The starting design is a 113-residue nanobody (VHH) directed at a winged helix-turn-helix domain-containing protein. As modelled, it has no well-defined position on the target, so no contacts can be assigned to it. All structures and binding effects described here are computed predictions, and experiments might show something different.

Target sequence: MAGNIDPAPLPRNDVRRIYDLIAHSPTPLTLEQVTAQCPQYAPGQVYWACGTMVRQAIIRPQPAARSDRANPDPGFDVLLPFEENYIGWEDAK

Starting design: QVQLVESGGGLVQPGRSLRLSCAASGYSIRYFDLAWYRQAPGKQRELVASITTDGSTNYADSVKGRFTISRDNGKNTVYLQMNSLKPEDTAVYYCNVEEFDYWGQGTQVTVSS

Predicted complex (target, then binder):
């Protein structure tokens, strides 16, 4: 069961839907909150989408208030518009 | 849920070696940059070593040449090989998924005679 399950990365339109959820929320959503609001996707797919947007500086986790917390779960800030900045699998060479 | 479990810490004499492991569950590590941090009592947590998805590594100056970070995507585990340990390496060691600022509970390393 815990074997080599590796959900496929999400297509661009699905990543955009996750971005829109984050960007239109009145409060910063945590990764757990984003995952809970996207039950149509496997948690690993949501994690991949958010991580990809973080790597591309489109969103970022809010900085922790204290560096000594063992496992913070920060909300996401939106840094850049999606359409002009996101590079998906379909776009990469 | 994402979980990270560190293991392999202990009490060792100066000059000895330890190998830390960090087993991840709930996701595949192959898509993420991973790091080891450490925190001594009363000090800020500091980066020890990091490894990107494509295998590029970075090390704090204080550990270069002594510590090696590696990843085994098939076992969903990241490692820190610590050689030539010094008392100054005494700390709780944490693994971290850098993209989400997620941390394990830590494993204690104590280097003392």
């Amino acid at each position: 069961m815990a074997g080599n399950i590796d959900p496929a990365p999400l297509p661009r339109n699905d990543v955009r839907r996750i971005y829109d959820l984050i960007a239109h929320s009145p409060t910063p959503l945590t990764l757990e909150q984003v995952t809970a609001q996207c039950p149509q996707y496997a948690p690993g797919q949501v994690y991949w989408a958010c991580g990809t947007m973080v790597r591309q500086a489109i969103i970022r986790p809010q900085p922790a208030a204290r560096s000594d917390r063992a496992n913070p779960d920060p909300g996401f800030d939106v840094l850049l518009p999606f359409e002009e900045n996101y590079i998906g699998w379909e776009d990469a060479k | 849920q994402v979980q990270l479990v560190e293991s392999g810490g202990g009490l060792v004499q100066p000059g000895r070696s330890l190998r830390l492991s960090c087993a991840a569950s709930g996701y595949s590590i192959r898509y993420f940059d991973l790091a080891w941090y450490r925190q001594a009592p009363g000090k800020q947590r500091e980066l020890v070593a990091s490894i990107t998805t494509d295998g590029s590594t970075n090390y704090a100056d204080s550990v270069k040449g002594r510590f090696t970070i590696s990843r085994d995507n098939g076992k969903n585990t990241v490692y820190l090989q610590m050689n030539s340990l010094k008392p100054e390496d005494t700390a709780v060691y944490y693994c971290n998924v850098e993209e989400f600022d997620y941390w394990g509970q830590g494993t204690q390393v104590t280097v003392s005679s």

Residues are numbered sequentially along each chain, not by an antibody numbering scheme.

## Variant 1: S28R

For S28R, predicted affinity is down relative to the starting design. The swap replaces a small polar side chain in the binder's CDR1 with a long, positively charged one. Neither version can be placed reliably on the target, so contacts do not explain the loss. The starting sequence remains the working design.

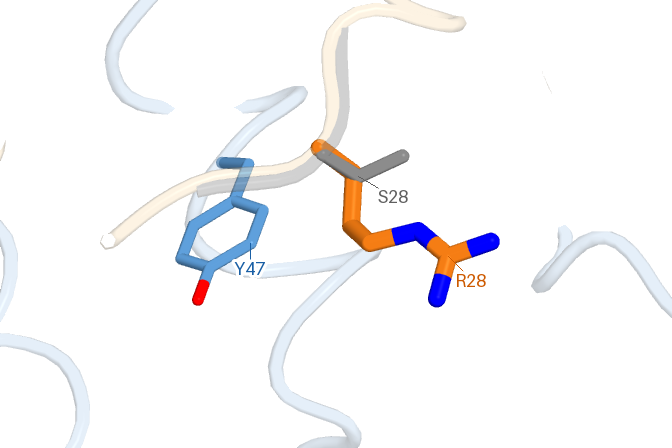
S28R near target Tyr47, with the old binder laid onto the new pose, the old side chain in gray, the new one in orange and target residues in blue. The close-ups each come from a single predicted structure, whose polar contacts are dashed; some don't hold up in repeat predictions, and the text doesn't count them.

## Variant 2: R30Y

The R30Y swap is predicted to hurt binding. It removes a positive charge from CDR1 and adds an aromatic ring. The binder's placement stays uncertain, which leaves the cause open, and Arg30 is kept.

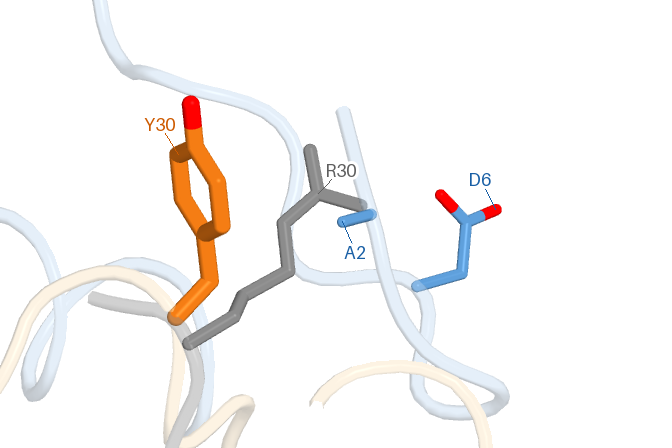
R30Y shown with target Ala2 and Asp6.

## Variant 3: F100Y

According to the structural model, F100Y decreases binding. The only chemical difference is a hydroxyl on this CDR3 ring. Again there is no dependable complex from which to read a reason, and the working design retains Phe100.

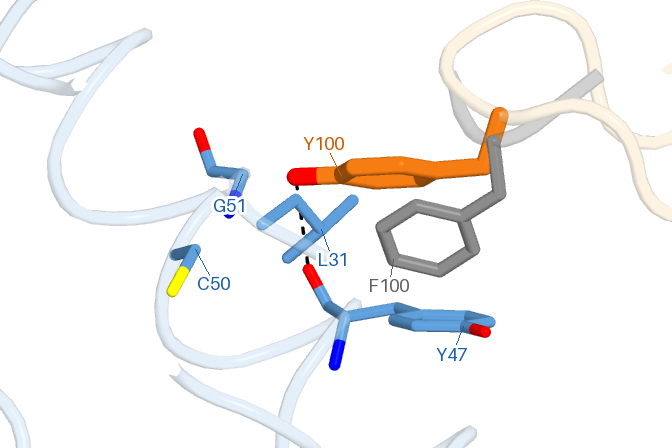
F100Y with target Leu31, Tyr47, Cys50 and Gly51, the old binder laid onto the new pose.

## Variant 4: Y27I/D101W/Y102R

Predicted affinity following Y27I/D101W/Y102R turns out higher, and the binder now adopts a defined pose. In CDR1, Ile27 rests against Tyr47 on a target helix. In CDR3, Trp101 lies against target Pro61 and Pro63, while Arg102 forms salt bridges with target Glu32 and Asp73 and also packs against the latter.

These pairings make chemical sense: a broad indole suits proline rings, and arginine complements an acidic patch. Because the swaps arrive together, none can be credited individually. All three enter the working design.

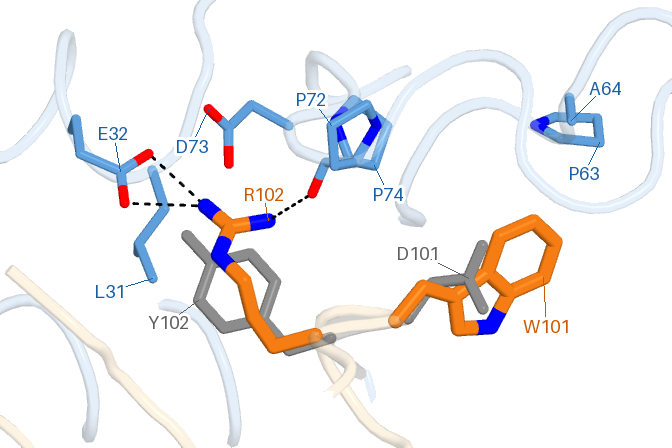
D101W and Y102R with nearby target residues, including Glu32, Pro63 and Asp73.

## Variant 5: E99A

With the working design as the baseline, E99A sharply lowers predicted affinity. Glu99 in CDR3 lies along the target's helical residues Gly51, Val54 and Arg55 and forms a salt bridge with Arg55. Alanine has neither the reach nor the charge to do the same, which probably explains why the defined pose disappears. Glu99 stays.

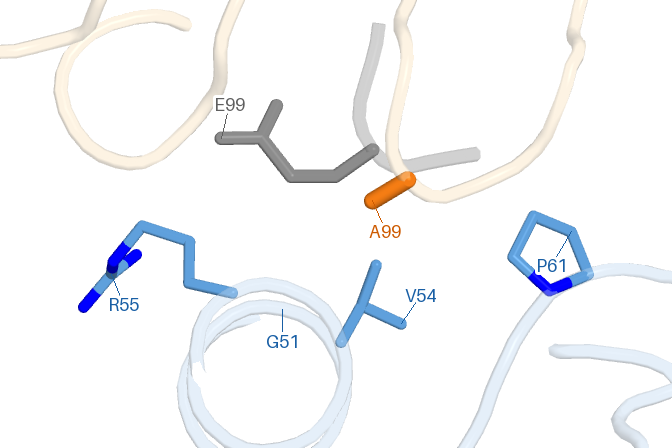
E99A beside target Gly51, Val54, Arg55 and Pro61.

## Variant 6: T53M

For T53M, predicted affinity is up. Thr53 in CDR2 makes no consistent contact with the target, whereas Met53 packs against target Arg55. The longer, flexible side chain plausibly reaches the hydrocarbon portion of that arginine, adding nonpolar contact to a residue already engaged by binder Glu99. Met53 is carried forward.

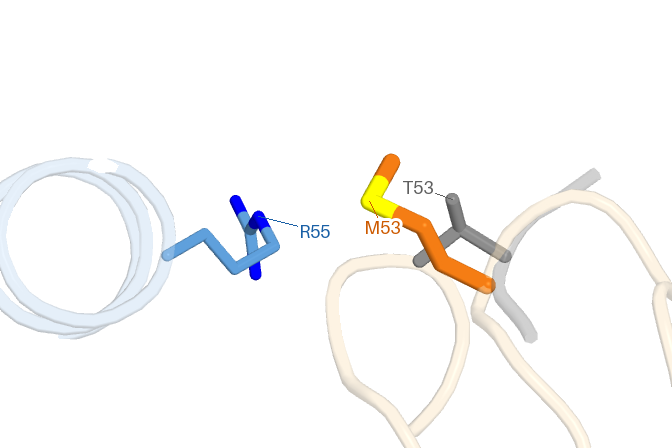
T53M beside target Arg55.

## Variant 7: F100I

The F100I swap is predicted to hurt binding severely. Binder Phe100 sits among target Leu31, Tyr47, Cys50, Gly51 and Phe76, a largely hydrophobic patch. Ile100 keeps only the contact with Leu31, and new packing between binder Arg102 and that same leucine does not compensate. Hydrophobicity alone appears insufficient, since a shorter, branched side chain cannot cover the surface that the flat ring does. The swap is dropped.

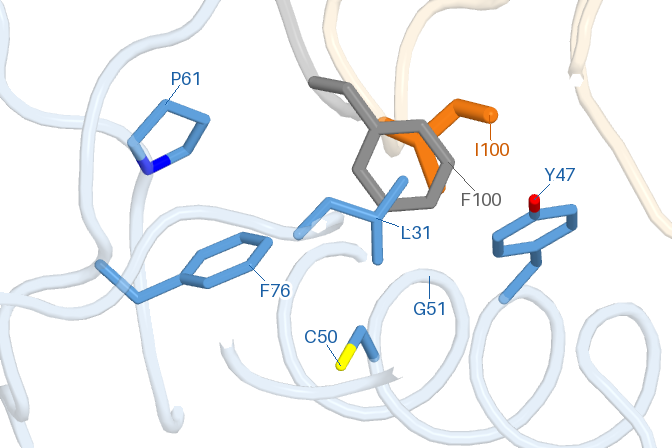
F100I among target Leu31, Tyr47, Cys50, Gly51, Pro61 and Phe76.

## Variant 8: Y31F

According to the structural model, Y31F leaves binding essentially unaffected. Tyr31 in CDR1 packs against target Pro7 and Trp48, and its backbone forms a hydrogen bond to target Arg55. Phenylalanine preserves all of this, suggesting that the hydroxyl contributes little. The working design keeps Tyr31.

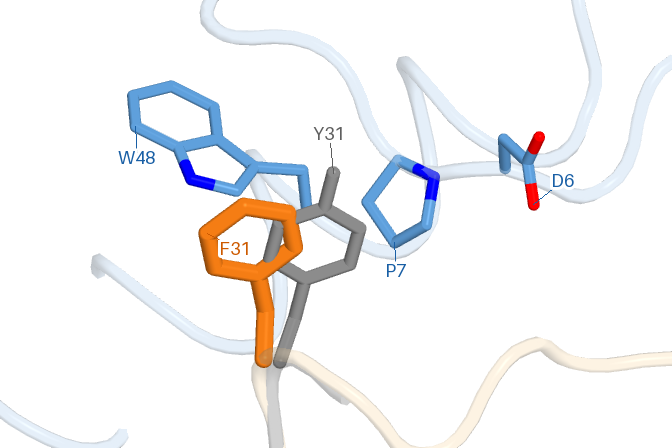
Y31F with target Asp6, Pro7 and Trp48.

## Variant 9: I27F

Predicted affinity following I27F is about the same. Both side chains lean on target Tyr47, so the aromatic ring seems to offer no advantage over isoleucine. Elsewhere, binder Arg45 gains a contact with target Arg69, without an evident net benefit. Ile27 is retained.

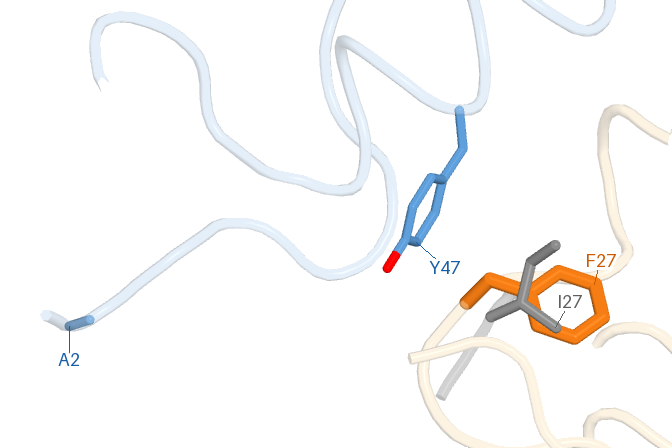
I27F near target Ala2 and Tyr47.

## Variant 10: G26P/F100I

Relative to the working design, G26P/F100I greatly lowers predicted affinity, and the binder no longer has a clear placement. Gly26 in CDR1 only grazes target Ala2 and Tyr47, though proline could restrict the loop's backbone. F100I is already very damaging alone, so losing the ring may account for much of the result. The proline's own effect is unresolved, and neither swap is kept.

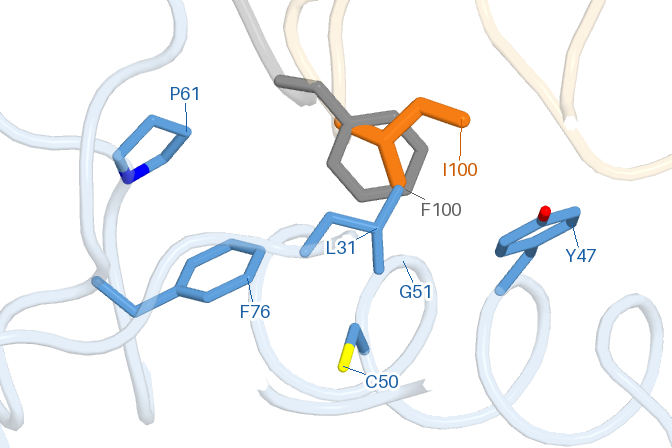
The F100I swap of this variant, with target Leu31, Tyr47, Cys50, Gly51, Pro61 and Phe76.

## Variant 11: F100M

For F100M, predicted affinity is down by a wide margin. The ring's contacts with the patch around target Leu31, Tyr47 and Phe76 give way to an undefined pose. Methionine is nonpolar and more flexible than isoleucine, yet it also fails to substitute. This supports the inference that the patch favors the particular shape of a phenyl ring, and Phe100 stays.

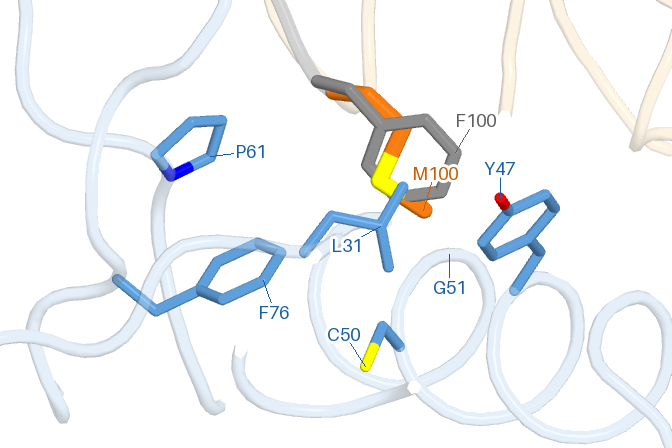
F100M among target Leu31, Tyr47, Cys50, Gly51, Pro61 and Phe76.

## Variant 12: I27T

The I27T swap is expected to hurt binding. Thr27 still touches target Tyr47, so the loss does not come from a change of partner. Threonine is branched like isoleucine but smaller and more polar, and it probably offers the tyrosine ring less nonpolar surface. That reading also fits the tolerance of phenylalanine here. Ile27 remains.

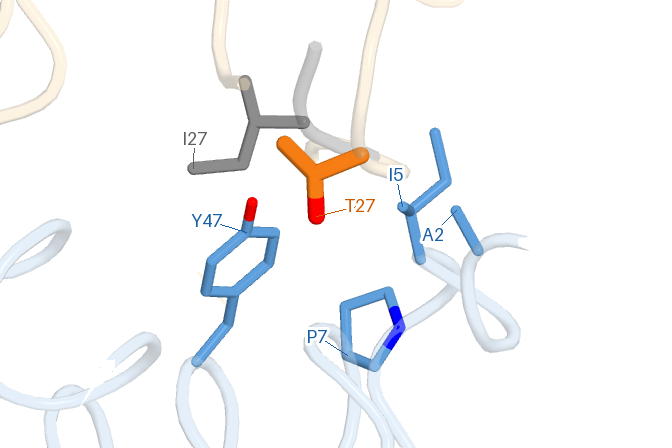
I27T with target Ala2, Ile5, Pro7 and Tyr47.

## Variant 13: G26S/E99I

According to the structural model, G26S/E99I strongly decreases binding and leaves the pose unresolved. Isoleucine supplies more bulk than alanine at binder position 99, but it likewise cannot form the salt bridge with target Arg55. That is the likelier cause, given how lightly binder Gly26 meets the target, although an effect of serine on the loop cannot be excluded. Both swaps are discarded.

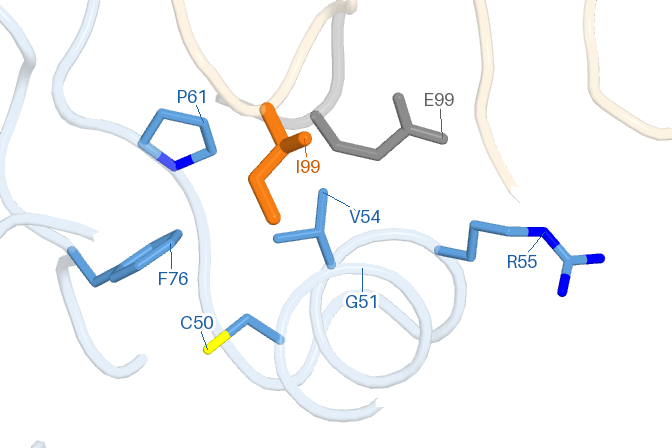
E99I with surrounding target residues, including Gly51, Val54 and Arg55.

## Variant 14: M53Q/R102N

Predicted affinity following M53Q/R102N turns out much lower, with no reliable binding geometry. Glutamine puts a polar amide where Met53 packs against target Arg55. Asparagine is short and neutral, so it cannot reproduce the salt bridges from Arg102 to target Glu32 and Asp73. Either change could contribute, and the working design keeps both Met53 and Arg102.

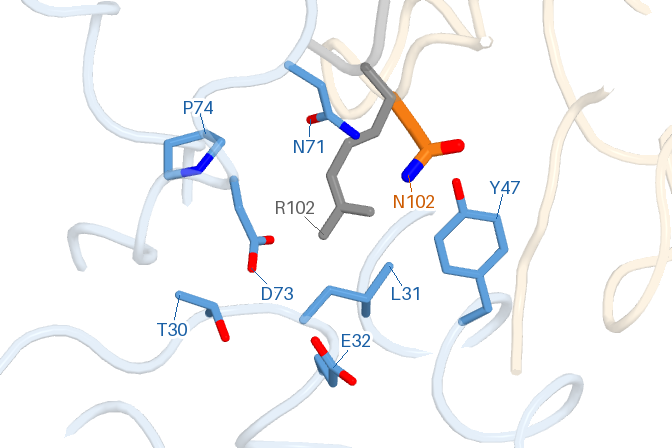
R102N with nearby target residues, including Leu31, Glu32, Asp73 and Pro74.

## Variant 15: Y31D/E99Y/R102K

With the working design as the baseline, Y31D/E99Y/R102K lowers predicted affinity steeply, and the binder's position becomes uncertain. Asp31 introduces a charge where a ring met target Pro7 and Trp48, and Tyr99 removes the acidic partner of target Arg55. Lys102 preserves the positive charge but lacks arginine's broad hydrogen-bonding group. The result fits the earlier losses on replacing Glu99, though it isolates no single cause. None of the swaps is retained.

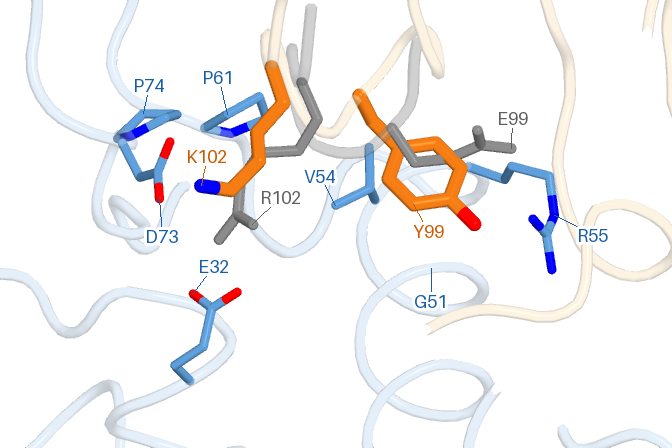
E99Y and R102K with target residues including Glu32, Arg55 and Asp73, the variant laid onto the earlier design's pose.

## Variant 16: Y31S/R102T

For Y31S/R102T, predicted affinity is down. Ser31 keeps the contact with target Pro7 and the backbone hydrogen bond to Arg55 but no longer reaches Trp48. Thr102 loses the salt bridges to target Glu32 and Asp73 and finds no stable replacement. A new hydrogen bond from binder Ser28 to target Asp6 does not make up the difference.

The lost charge pairing is a plausible cause, but it cannot be separated from the CDR1 change. A defined pose does survive without Arg102. The working design is unchanged.

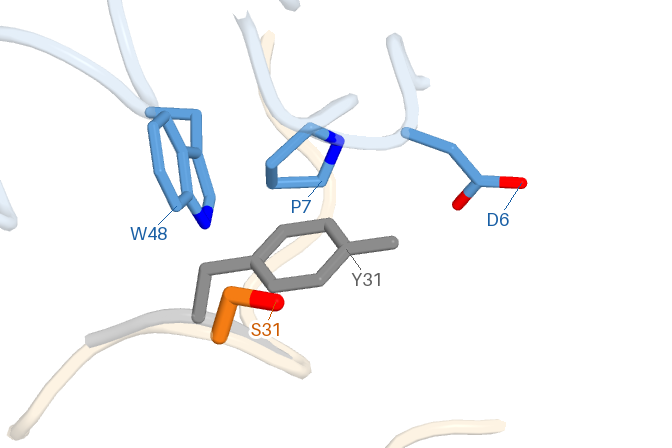
Y31S beside target Asp6, Pro7 and Trp48.

## Variant 17: Y31V/D33N

The Y31V/D33N pair is predicted to help binding greatly. Like serine, Val31 gives up target Trp48 while keeping the Pro7 contact and the backbone hydrogen bond to Arg55. Neighboring CDR1 residues now engage as well: Ser28 packs against target Pro7, and Arg30 forms a hydrogen bond to its backbone. A compact nonpolar residue may let the loop settle more closely around that proline.

Binder Asn33 only brushes target Arg55, as Asp33 did, so direct contacts do not reveal what removing this charge does. The gain belongs to the pair, and both swaps join the working design.

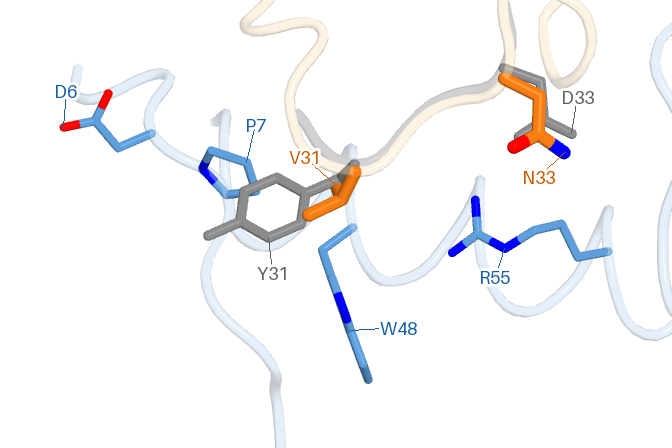
Y31V/D33N with target Asp6, Pro7, Trp48 and Arg55.

## Variant 18: E99W

According to the structural model, E99W decreases binding drastically, and the binder loses its defined pose. Tryptophan cannot form the salt bridge with target Arg55 and may be too bulky to lie along Gly51 and Val54. Since both small and large neutral replacements fare poorly, the missing negative charge is the simplest shared explanation. Glu99 is kept.

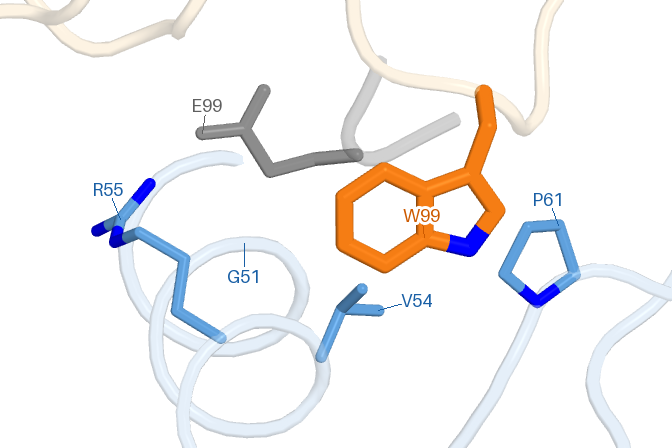
E99W with target Gly51, Val54, Arg55 and Pro61, the variant laid onto the earlier design's pose.

## The final design

The best design overall is variant 17, which carries Y27I/Y31V/D33N/T53M/D101W/Y102R relative to the start. It is predicted to bind far better than the starting design, with a confidently modelled interface.

Final sequence: QVQLVESGGGLVQPGRSLRLSCAASGISIRVFNLAWYRQAPGKQRELVASITMDGSTNYADSVKGRFTISRDNGKNTVYLQMNSLKPEDTAVYYCNVEEFWRWGQGTQVTVSS

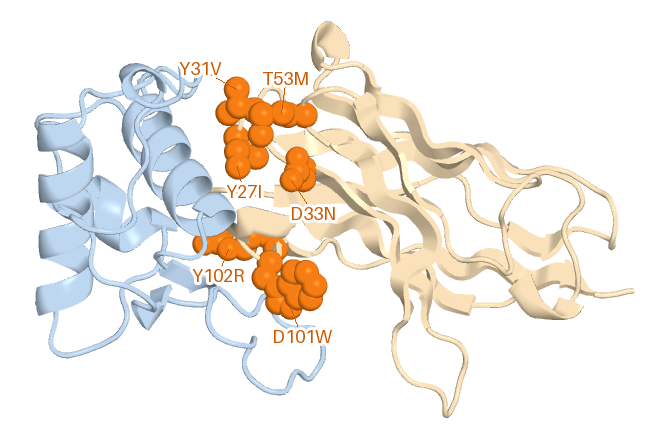
The whole final complex, with the target in pale blue, the binder in pale orange and side chains that differ from the start as orange spheres.

## What the target favors

The predictions favor an interface centered on CDR3. Binder position 99 calls for glutamate, which lies along the target helix and pairs with Arg55. Position 100 calls for phenylalanine, whose ring spans target Leu31, Tyr47, Cys50, Gly51 and Phe76. Both are present in the starting design, so they appear to need support from surrounding positions. Binder Trp101 covers target Pro61, and binder Arg102 pairs with target Glu32 and Asp73, although neither is tested alone. The binder's framework Gln1 also forms a hydrogen bond to Asp73.

Around this core, the predictions favor nonpolar packing: isoleucine or phenylalanine at binder position 27 against target Tyr47, which binder Phe32 also contacts, and methionine at position 53 against target Arg55. Val31 and Asn33 are favored as a pair, with binder Ser28, Arg30 and Val31 gathered around target Pro7. Contact with target Trp48 appears dispensable.

The predictions argue most strongly against neutral replacements for binder Glu99 and nonaromatic replacements for Phe100. They also disfavor a small polar residue such as threonine at position 27 or 53. Every combination that removes Arg102 is predicted to bind more weakly, so it is prudent to keep that arginine.